The target was the DEUBAD domain of the human proteasomal ubiquitin receptor ADRM1: PAGPAGGQQVDLASVLTPEIMAPILANADVQERLLPYLPSGESLPQTADEIQNTLTSPQFQQALGMFSAALASGQLGPLMCQFGLPAEAVEAANKGDVEAFAKAMQNNAKPEQKE

The starting design was a 71-residue minibinder: GKKYTLEEEKKLAIEIYRKMFEKKLGRKISDEEFKEIELENEGFAKLIEKSEVPLLIVMILGILDIFIENN

The two are predicted to dock like this:
Amino acid sequence: PAGPAGGQQVDLASVLTPEIMAPILANADVQERLLPYLPSGESLPQTADEIQNTLTSPQFQQALGMFSAALASGQLGPLMCQFGLPAEAVEAANKGDVEAFAKAMQNNAKPEQKE
Amino acid sequence: GKKYTLEEEKKLAIEIYRKMFEKKLGRKISDEEFKEIELENEGFAKLIEKSEVPLLIVMILGILDIFIENN
């Protein structure tokens, strides 16, 4: 069945695409840091494929939706600030603007960009 | 692998969340300090408590944290 005809709700899942996640998944240090969150609990087959399967799972999409709703409520700004996210992302979180939050994260993820 | 009950997942998620703050601060934090952090971030604490997928909720925070460290 096709998804419901949606409003213009933007959640974190609609901005966190495989293209955005690919550089994260390619980093072996990142893969090791994600191991505690994975449902298998095993240290072995925590390959990029297995991590990608989790990130595309319905359960993860549900979690992204819930996280995005919390962002949209404007209550996560202090947490984002405490975790050292860029000022633009913190401002977006304080406004409850999930799309601006995701764009701010993308803009500040390239440490050696010209601007 | 093993299955965790929802209550076990919530407890694990809270412990991971607490450890994330300890890593950010570079030290252990007391129960009182963590309670203050939860009160300051009541929306996120409630999100974990009401979620059917609390480990994945905390995983998203961990991804954001890792994303910043890789900048």
């Amino acid at each position: 069945p096709a998804g419901p005809a949606g409003g213009q709700q933007v959640d974190l899942a609609s901005v966190l695409t495989p293209e955005i996640m690919a550089p994260i998944l390619a980093n072996a240090d990142v893969q090791e840091r994600l191991l505690p969150y994975l449902p298998s609990g095993e240290s072995l087959p925590q390959t990029a494929d297995e991590i990608q399967n989790t990130l595309t799972s319905p359960q993860f999409q549900q979690a992204l939706g819930m996280f995005s709703a919390a962002l949209a409520s404007g209550q996560l700004g202090p947490l984002m600030c405490q975790f050292g996210l860029p000022a633009e992302a913190v401002e977006a979180a304080n406004k409850g603007d999930v799309e601006a939050f995701a764009k701010a994260m993308q803009n500040n993820a390239k440490p050696e960009q010209k601007e | 692998g093993k299955k965790y009950t929802l209550e076990e997942e919530k407890k694990l998620a809270i412990e991971i969340y607490r450890k994330m703050f300890e890593k950010k601060l570079g030290r252990k934090i007391s129960d009182e300090e963590f309670k203050e952090i939860e009160l300051e971030n009541e929306g996120f604490a409630k999100l974990i408590e009401k979620s059917e997928v609390p480990l994945l909720i905390v995983m998203i925070l961990g991804i954001l944290d890792i994303f910043i460290e890789n900048n």

The site was a largely hydrophobic, helical surface, including the target's Phe60, Phe67, Leu79, Phe83 and Met105, with Arg33 and Tyr37 offering polar groups. The binder laid its fourth helix along it, supported by its first and third. All structures and binding outcomes here were computed, and none was measured. Edits always refer to the binder, and the residues they contact belong to the target.

The first mutant combined I16Q, Y17W, G62D and I63L. The binder's Ile16 had rested on Tyr37, Tyr17 on Leu79, and Ile63 on Met21 and Phe60, while Gly62 only grazed Tyr37. By the model, this mutant was more likely to bind, and it became the working design. Asp62 formed a salt bridge with Arg33 and a hydrogen bond to Tyr37, Leu63 met Leu16, Leu34 and Phe60, Gln16 added Pro36, and Trp17 stayed on Leu79. Giving those polar target side chains a partner plausibly helped, though no edit was tested alone.

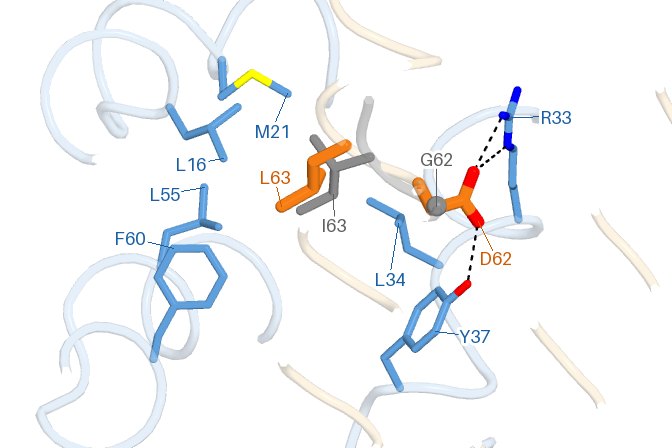
I63L and G62D near the target's Leu16, Arg33, Leu34 and Tyr37, with old side chains gray, new ones orange and target residues blue. These views use one predicted model apiece and draw its polar contacts as dashes; some don't hold up in repeat predictions, and the text doesn't count them.

Next came V53N, I57F, D62P and L64F. In the binder, Val53 had touched Gln62 and Ala63, Ile57 Ala63, and Asp62 Arg33 and Tyr37, while Leu64 sat among Leu16, Phe67, Phe101 and Met105. The predicted chance of binding hardly moved, so the working design stood. Phe57 added Met66 and Phe67, and Phe64 reached Leu12 and Leu85, but Pro62 gave up the salt bridge and Asn53 met only Gln59. Gains and losses may have cancelled.

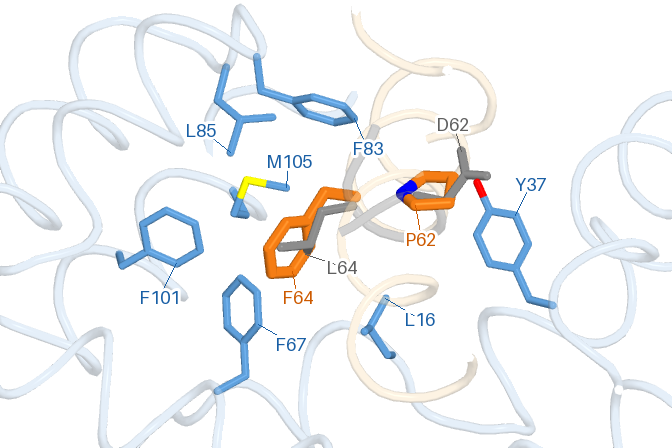
L64F and D62P with the target's Tyr37, Phe67, Phe101 and Met105.

G43A, L56Y and F67M changed a glycine that skimmed Gln75, a leucine on Gln59 and Phe60, and a phenylalanine against Val15, Ile20, Met105 and Ala109. The model found this mutant about as likely to bind, and it was not kept. Ala43 settled on Gln75 and Tyr56 added Thr54, whereas Met67 touched just Val15 and Met21, perhaps offsetting those gains.

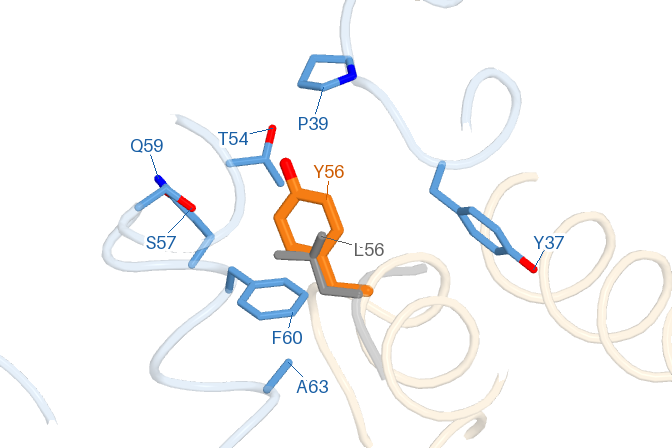
L56Y beside the target's Thr54, Gln59 and Phe60.

Another mutant carried E40T, L55M and N71M. The binder's Glu40 had hydrogen-bonded to Gln82, Leu55 had brushed Pro36 and Tyr37, and Asn71 had met Ala109 and the Lys110 backbone. Binding was predicted to be about equally likely, and the edits were dropped. Met55 leaned on Pro36 and Tyr37, and Met71 on Asn108 and Ala109, but the hydrogen bonds from positions 40 and 71 disappeared, apparently an even trade.

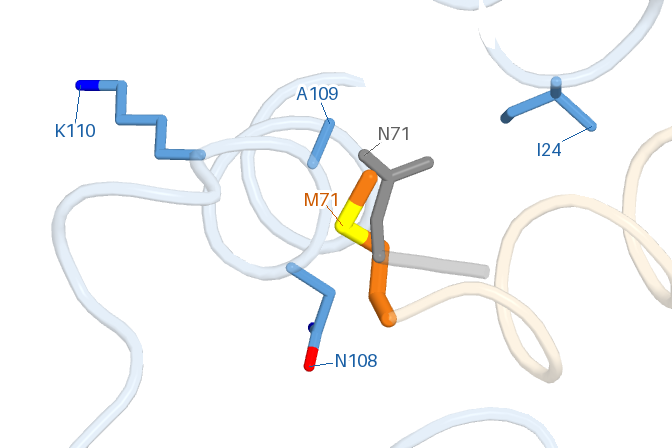
N71M near the target's Asn108, Ala109 and Lys110.

K24F, G43H, S51I and L56M followed. The binder's Lys24 had lain against Phe83 and hydrogen-bonded to its backbone, with Gly43 near Gln75, Ser51 on Met66, and Leu56 on Gln59 and Phe60. This mutant was far less likely to bind, by the model, and was discarded. The binder shifted: Phe24 lay among Leu85, Pro86, Met105, Asn108 and Ala109, while Gln16 left Pro36 and Tyr37 and Met20 left Phe83. The other edited residues kept their partners, so accommodating the new ring may have displaced the first helix.

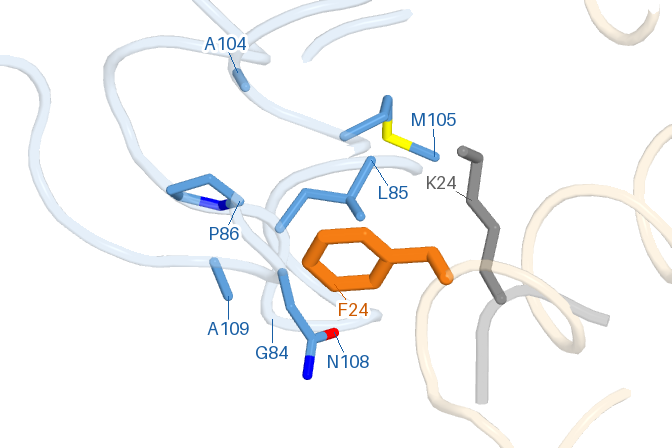
K24F near the target's Leu85, Pro86 and Met105, with the old binder laid onto the new pose.

V53F, L64I and D65I replaced the valine on Gln62 and Ala63, the leucine among Leu16, Phe67, Phe101 and Met105, and an aspartate that paired with Arg33 while lying against Phe83. The model judged the result more likely to bind, making it the working design. Phe53 covered Gln59 and Gln62, Ile64 kept all but Leu16, and Ile65 stayed on Phe83. A hydrocarbon probably suited that ring better than a carboxylate, which is costly to strip of water, and the target's Arg33 still had acidic partners. The other edits could also have contributed.

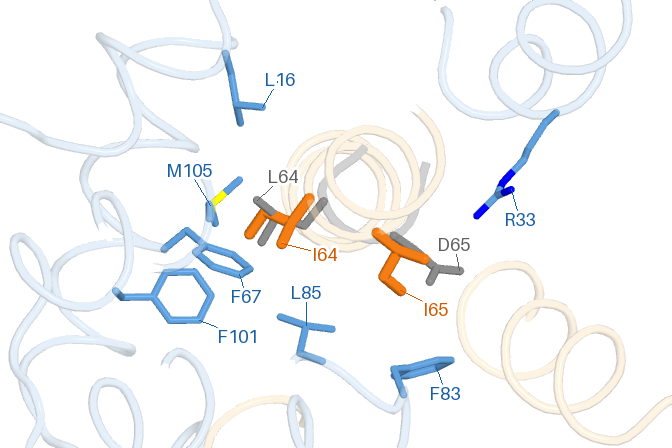
L64I and D65I with the target's Arg33, Phe83, Phe101 and Met105.

The next edits were S51H, F53E and F67Y. The binder's Ser51 had touched Met66, Phe53 Gln59 and Gln62, and Phe67 the patch of Val15, Ile20, Met105 and Ala109. Binding became slightly less likely in the model, and the mutant was set aside. His51 added Gln62 and Ala63, Glu53 kept only Gln59, Tyr67 lost Ala109, and the binder's Glu52 lost its hydrogen bond to Gln62. Extra polarity where the phenylalanines had packed may explain the small cost.

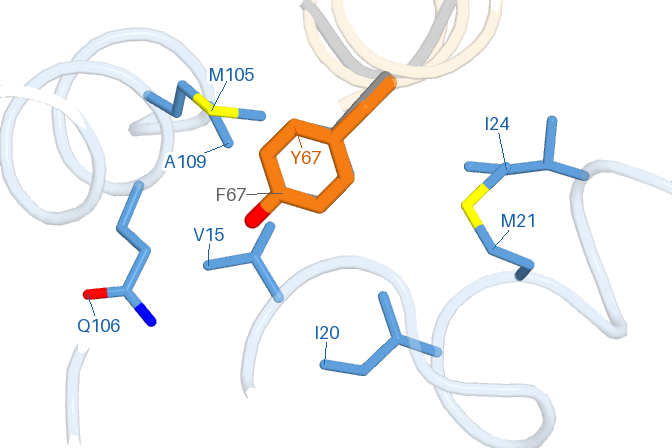
F67Y against the target's Val15, Ile20 and Met105.

M20A, E40K, A45V and F67L altered a methionine on Phe83, the glutamate bonded to Gln82, an alanine without lasting target contact, and the same phenylalanine on Val15, Ile20, Met105 and Ala109. The mutant came out less likely to bind in the prediction and was not retained. Ala20 still reached Phe83 and Val45 remained off the interface, but Lys40 lost the hydrogen bond and Leu67 held only Met105. Losing the target's Val15, which methionine and tyrosine had both reached, was one possible cause.

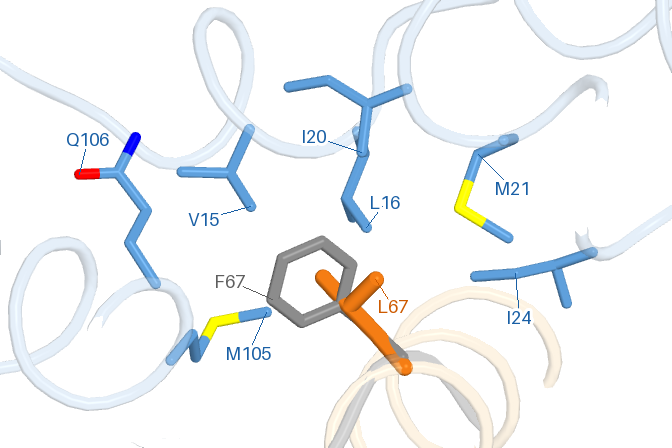
F67L near the target's Val15, Ile20 and Met105.

Then came K23W, F44A, K50F and I64V. In the binder, Lys23 had sat near the like-charged Arg33 and Lys50 had grazed Met66. Phe44 had pressed on Phe67, Leu76 and Leu79, and Ile64 on Phe67, Phe101 and Met105. The model made this mutant less likely to bind, leaving the working design unchanged. Trp23 lay on Arg33 and Phe50 gained nothing, while Ala44 and Val64 both lost the target's Phe67, and Asp62 lost its salt bridge. The smaller side chains probably left the hydrophobic surface underfilled.

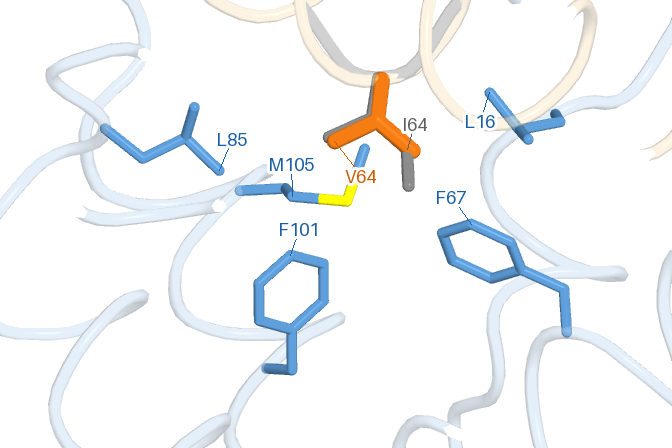
I64V among the target's Phe67, Phe101 and Met105.

L12I, K23R and L56Y involved a leucine with no consistent target contact, the lysine near Arg33, and the leucine on Gln59 and Phe60. This mutant was slightly more likely to bind, by the model, and took over as the working design. Ile12 stayed off the interface, Arg23 rested against Arg33 despite their shared charge, Tyr56 added Thr54, and the binder's Met59 picked up Phe60. A little extra packing may have accounted for the gain.

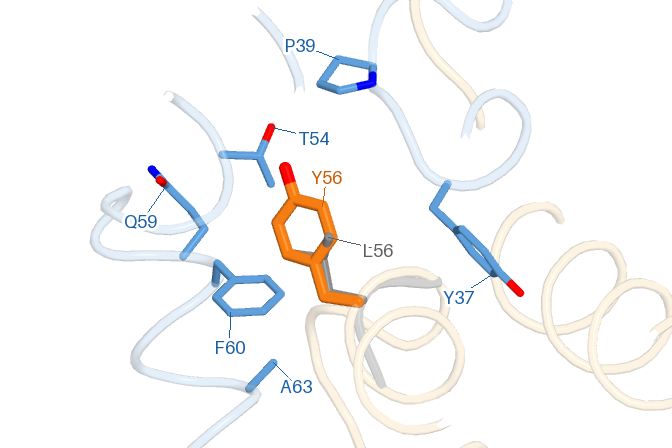
L56Y with the target's Thr54, Gln59 and Phe60.

E40K, L55M and Y56L were tried on that background, where the binder's Glu40 bonded to Gln82, Leu55 touched Tyr37, and Tyr56 spanned Thr54, Gln59 and Phe60. The modelled likelihood of binding was essentially unchanged, and nothing was carried forward. Lys40 lost the hydrogen bond, Met55 stayed on Tyr37, and Leu56 let go of Thr54. Neither lost contact seemed essential.

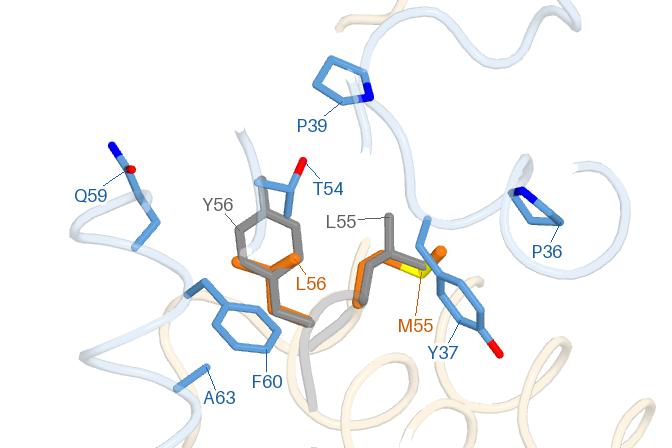
Y56L and L55M beside the target's Tyr37, Thr54 and Phe60.

E40I, V58Y and D62W replaced the glutamate bonded to Gln82, a valine on Tyr37, and the aspartate linking Arg33 and Tyr37. Predicted binding became far less likely, and the mutant was rejected. Ile40 scarcely reached the target, while Tyr58 and Trp62 both lay on Tyr37. Trp62 kept a hydrogen bond there but could form no salt bridge, and the binder's Trp17 came off Leu79. Since the Pro62 mutant had lost that bridge without net harm, crowding around the target's Tyr37 likely contributed.

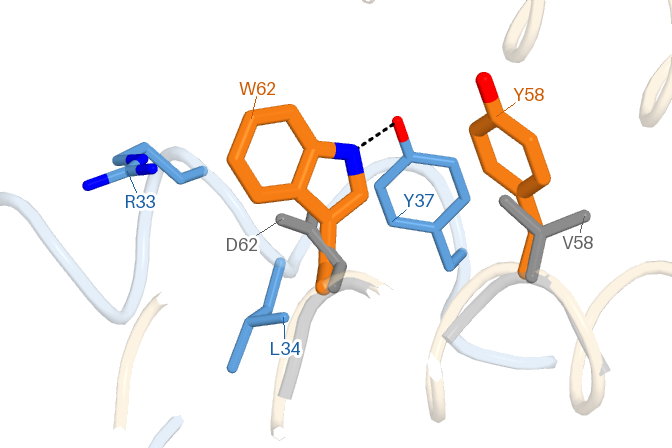
D62W and V58Y with the target's Arg33, Leu34 and Tyr37.

In the mutant with K50Y, I64Y and N71V, the old lysine had skimmed Met66, the isoleucine had sat against Phe67, Phe101 and Met105, and the asparagine had brushed Ile24, Ala109 and Lys110. The model rated it far less likely to bind, so it was dropped. Tyr50 gained nothing and Val71 met Ala109 and Pro111. Tyr64 left the target's Phe67, reached Val15 and Leu16, and hydrogen-bonded to the Leu12 backbone. Phenylalanine had been tolerated here, so fitting the hydroxyl into a greasy pocket was a likelier problem than the ring itself.

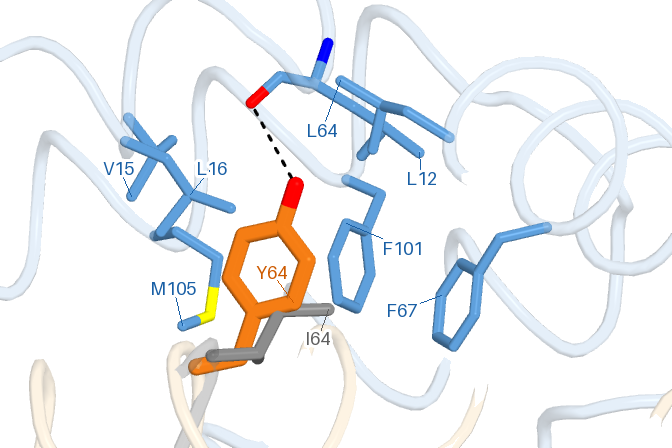
I64Y among the target's Leu12, Val15, Leu16, Phe67 and Phe101.

R23K, N41Q, I57F and N71S were also combined. The binder's Arg23 had touched Arg33, Asn41 had hydrogen-bonded to Gln82 and the Leu79 backbone, Ile57 had met Ala63 and Phe67, and Asn71 had lain loosely by Ile24, Ala109 and Lys110. Binding was far less likely by the model, and the working design stayed. Gln41 added a bond to the Pro78 backbone, Phe57 reached Met66, and Ser71 bonded to the Asn108 backbone, but the binder's Leu47 and Ser51 left Met66 and Glu40 lost its bond to Gln82. These contacts did not explain so large a drop.

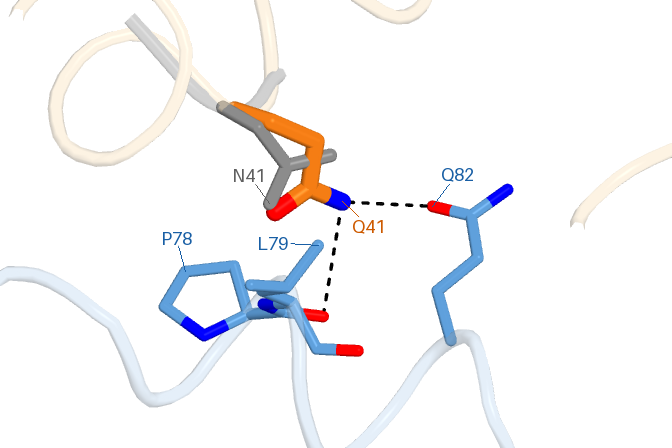
N41Q beside the target's Pro78, Leu79 and Gln82.

The best design overall carried L12I, I16Q, Y17W, K23R, V53F, L56Y, G62D, I63L, L64I and D65I. By the model it was far more likely to bind than the start, and its interface was confidently predicted.

Its sequence was: GKKYTLEEEKKIAIEQWRKMFERKLGRKISDEEFKEIELENEGFAKLIEKSEFPLYIVMILDLIIIFIENN

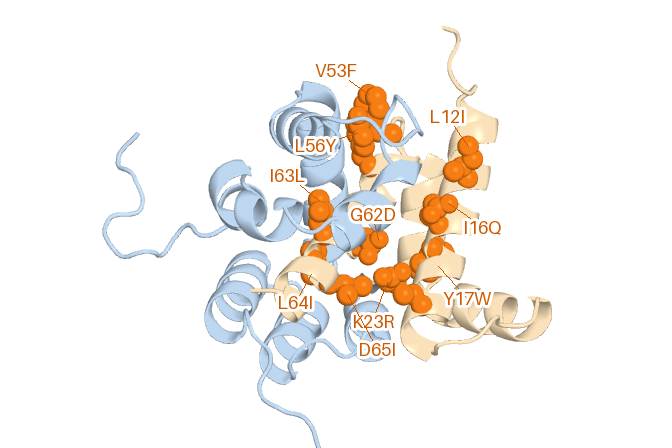
The whole final complex, with the target pale blue, the binder pale orange and side chains that differ from the start as orange spheres.

For this target, the predictions favored a hydrophobic fourth helix, with the binder's Ile60, Leu61, Leu63, Ile64 and Ile65 covering the aromatic-rich surface and its Phe67 reaching Val15, Ile20 and Met105. Alongside, they favored keeping the binder's large Phe44 on Phe67, Leu76 and Leu79, and its Asn41 bonded to Leu79 and Gln82. Acidic side chains suited binder positions 62 and 69, facing Arg33, while positions 40, 55 and 56 were more forgiving. Because edits came in groups, the warnings remained inferences: the predictions argued against shrinking binder positions 44 and 64 together, leucine at 67, tyrosine at 64, phenylalanine at 24, and paired bulky rings at 58 and 62.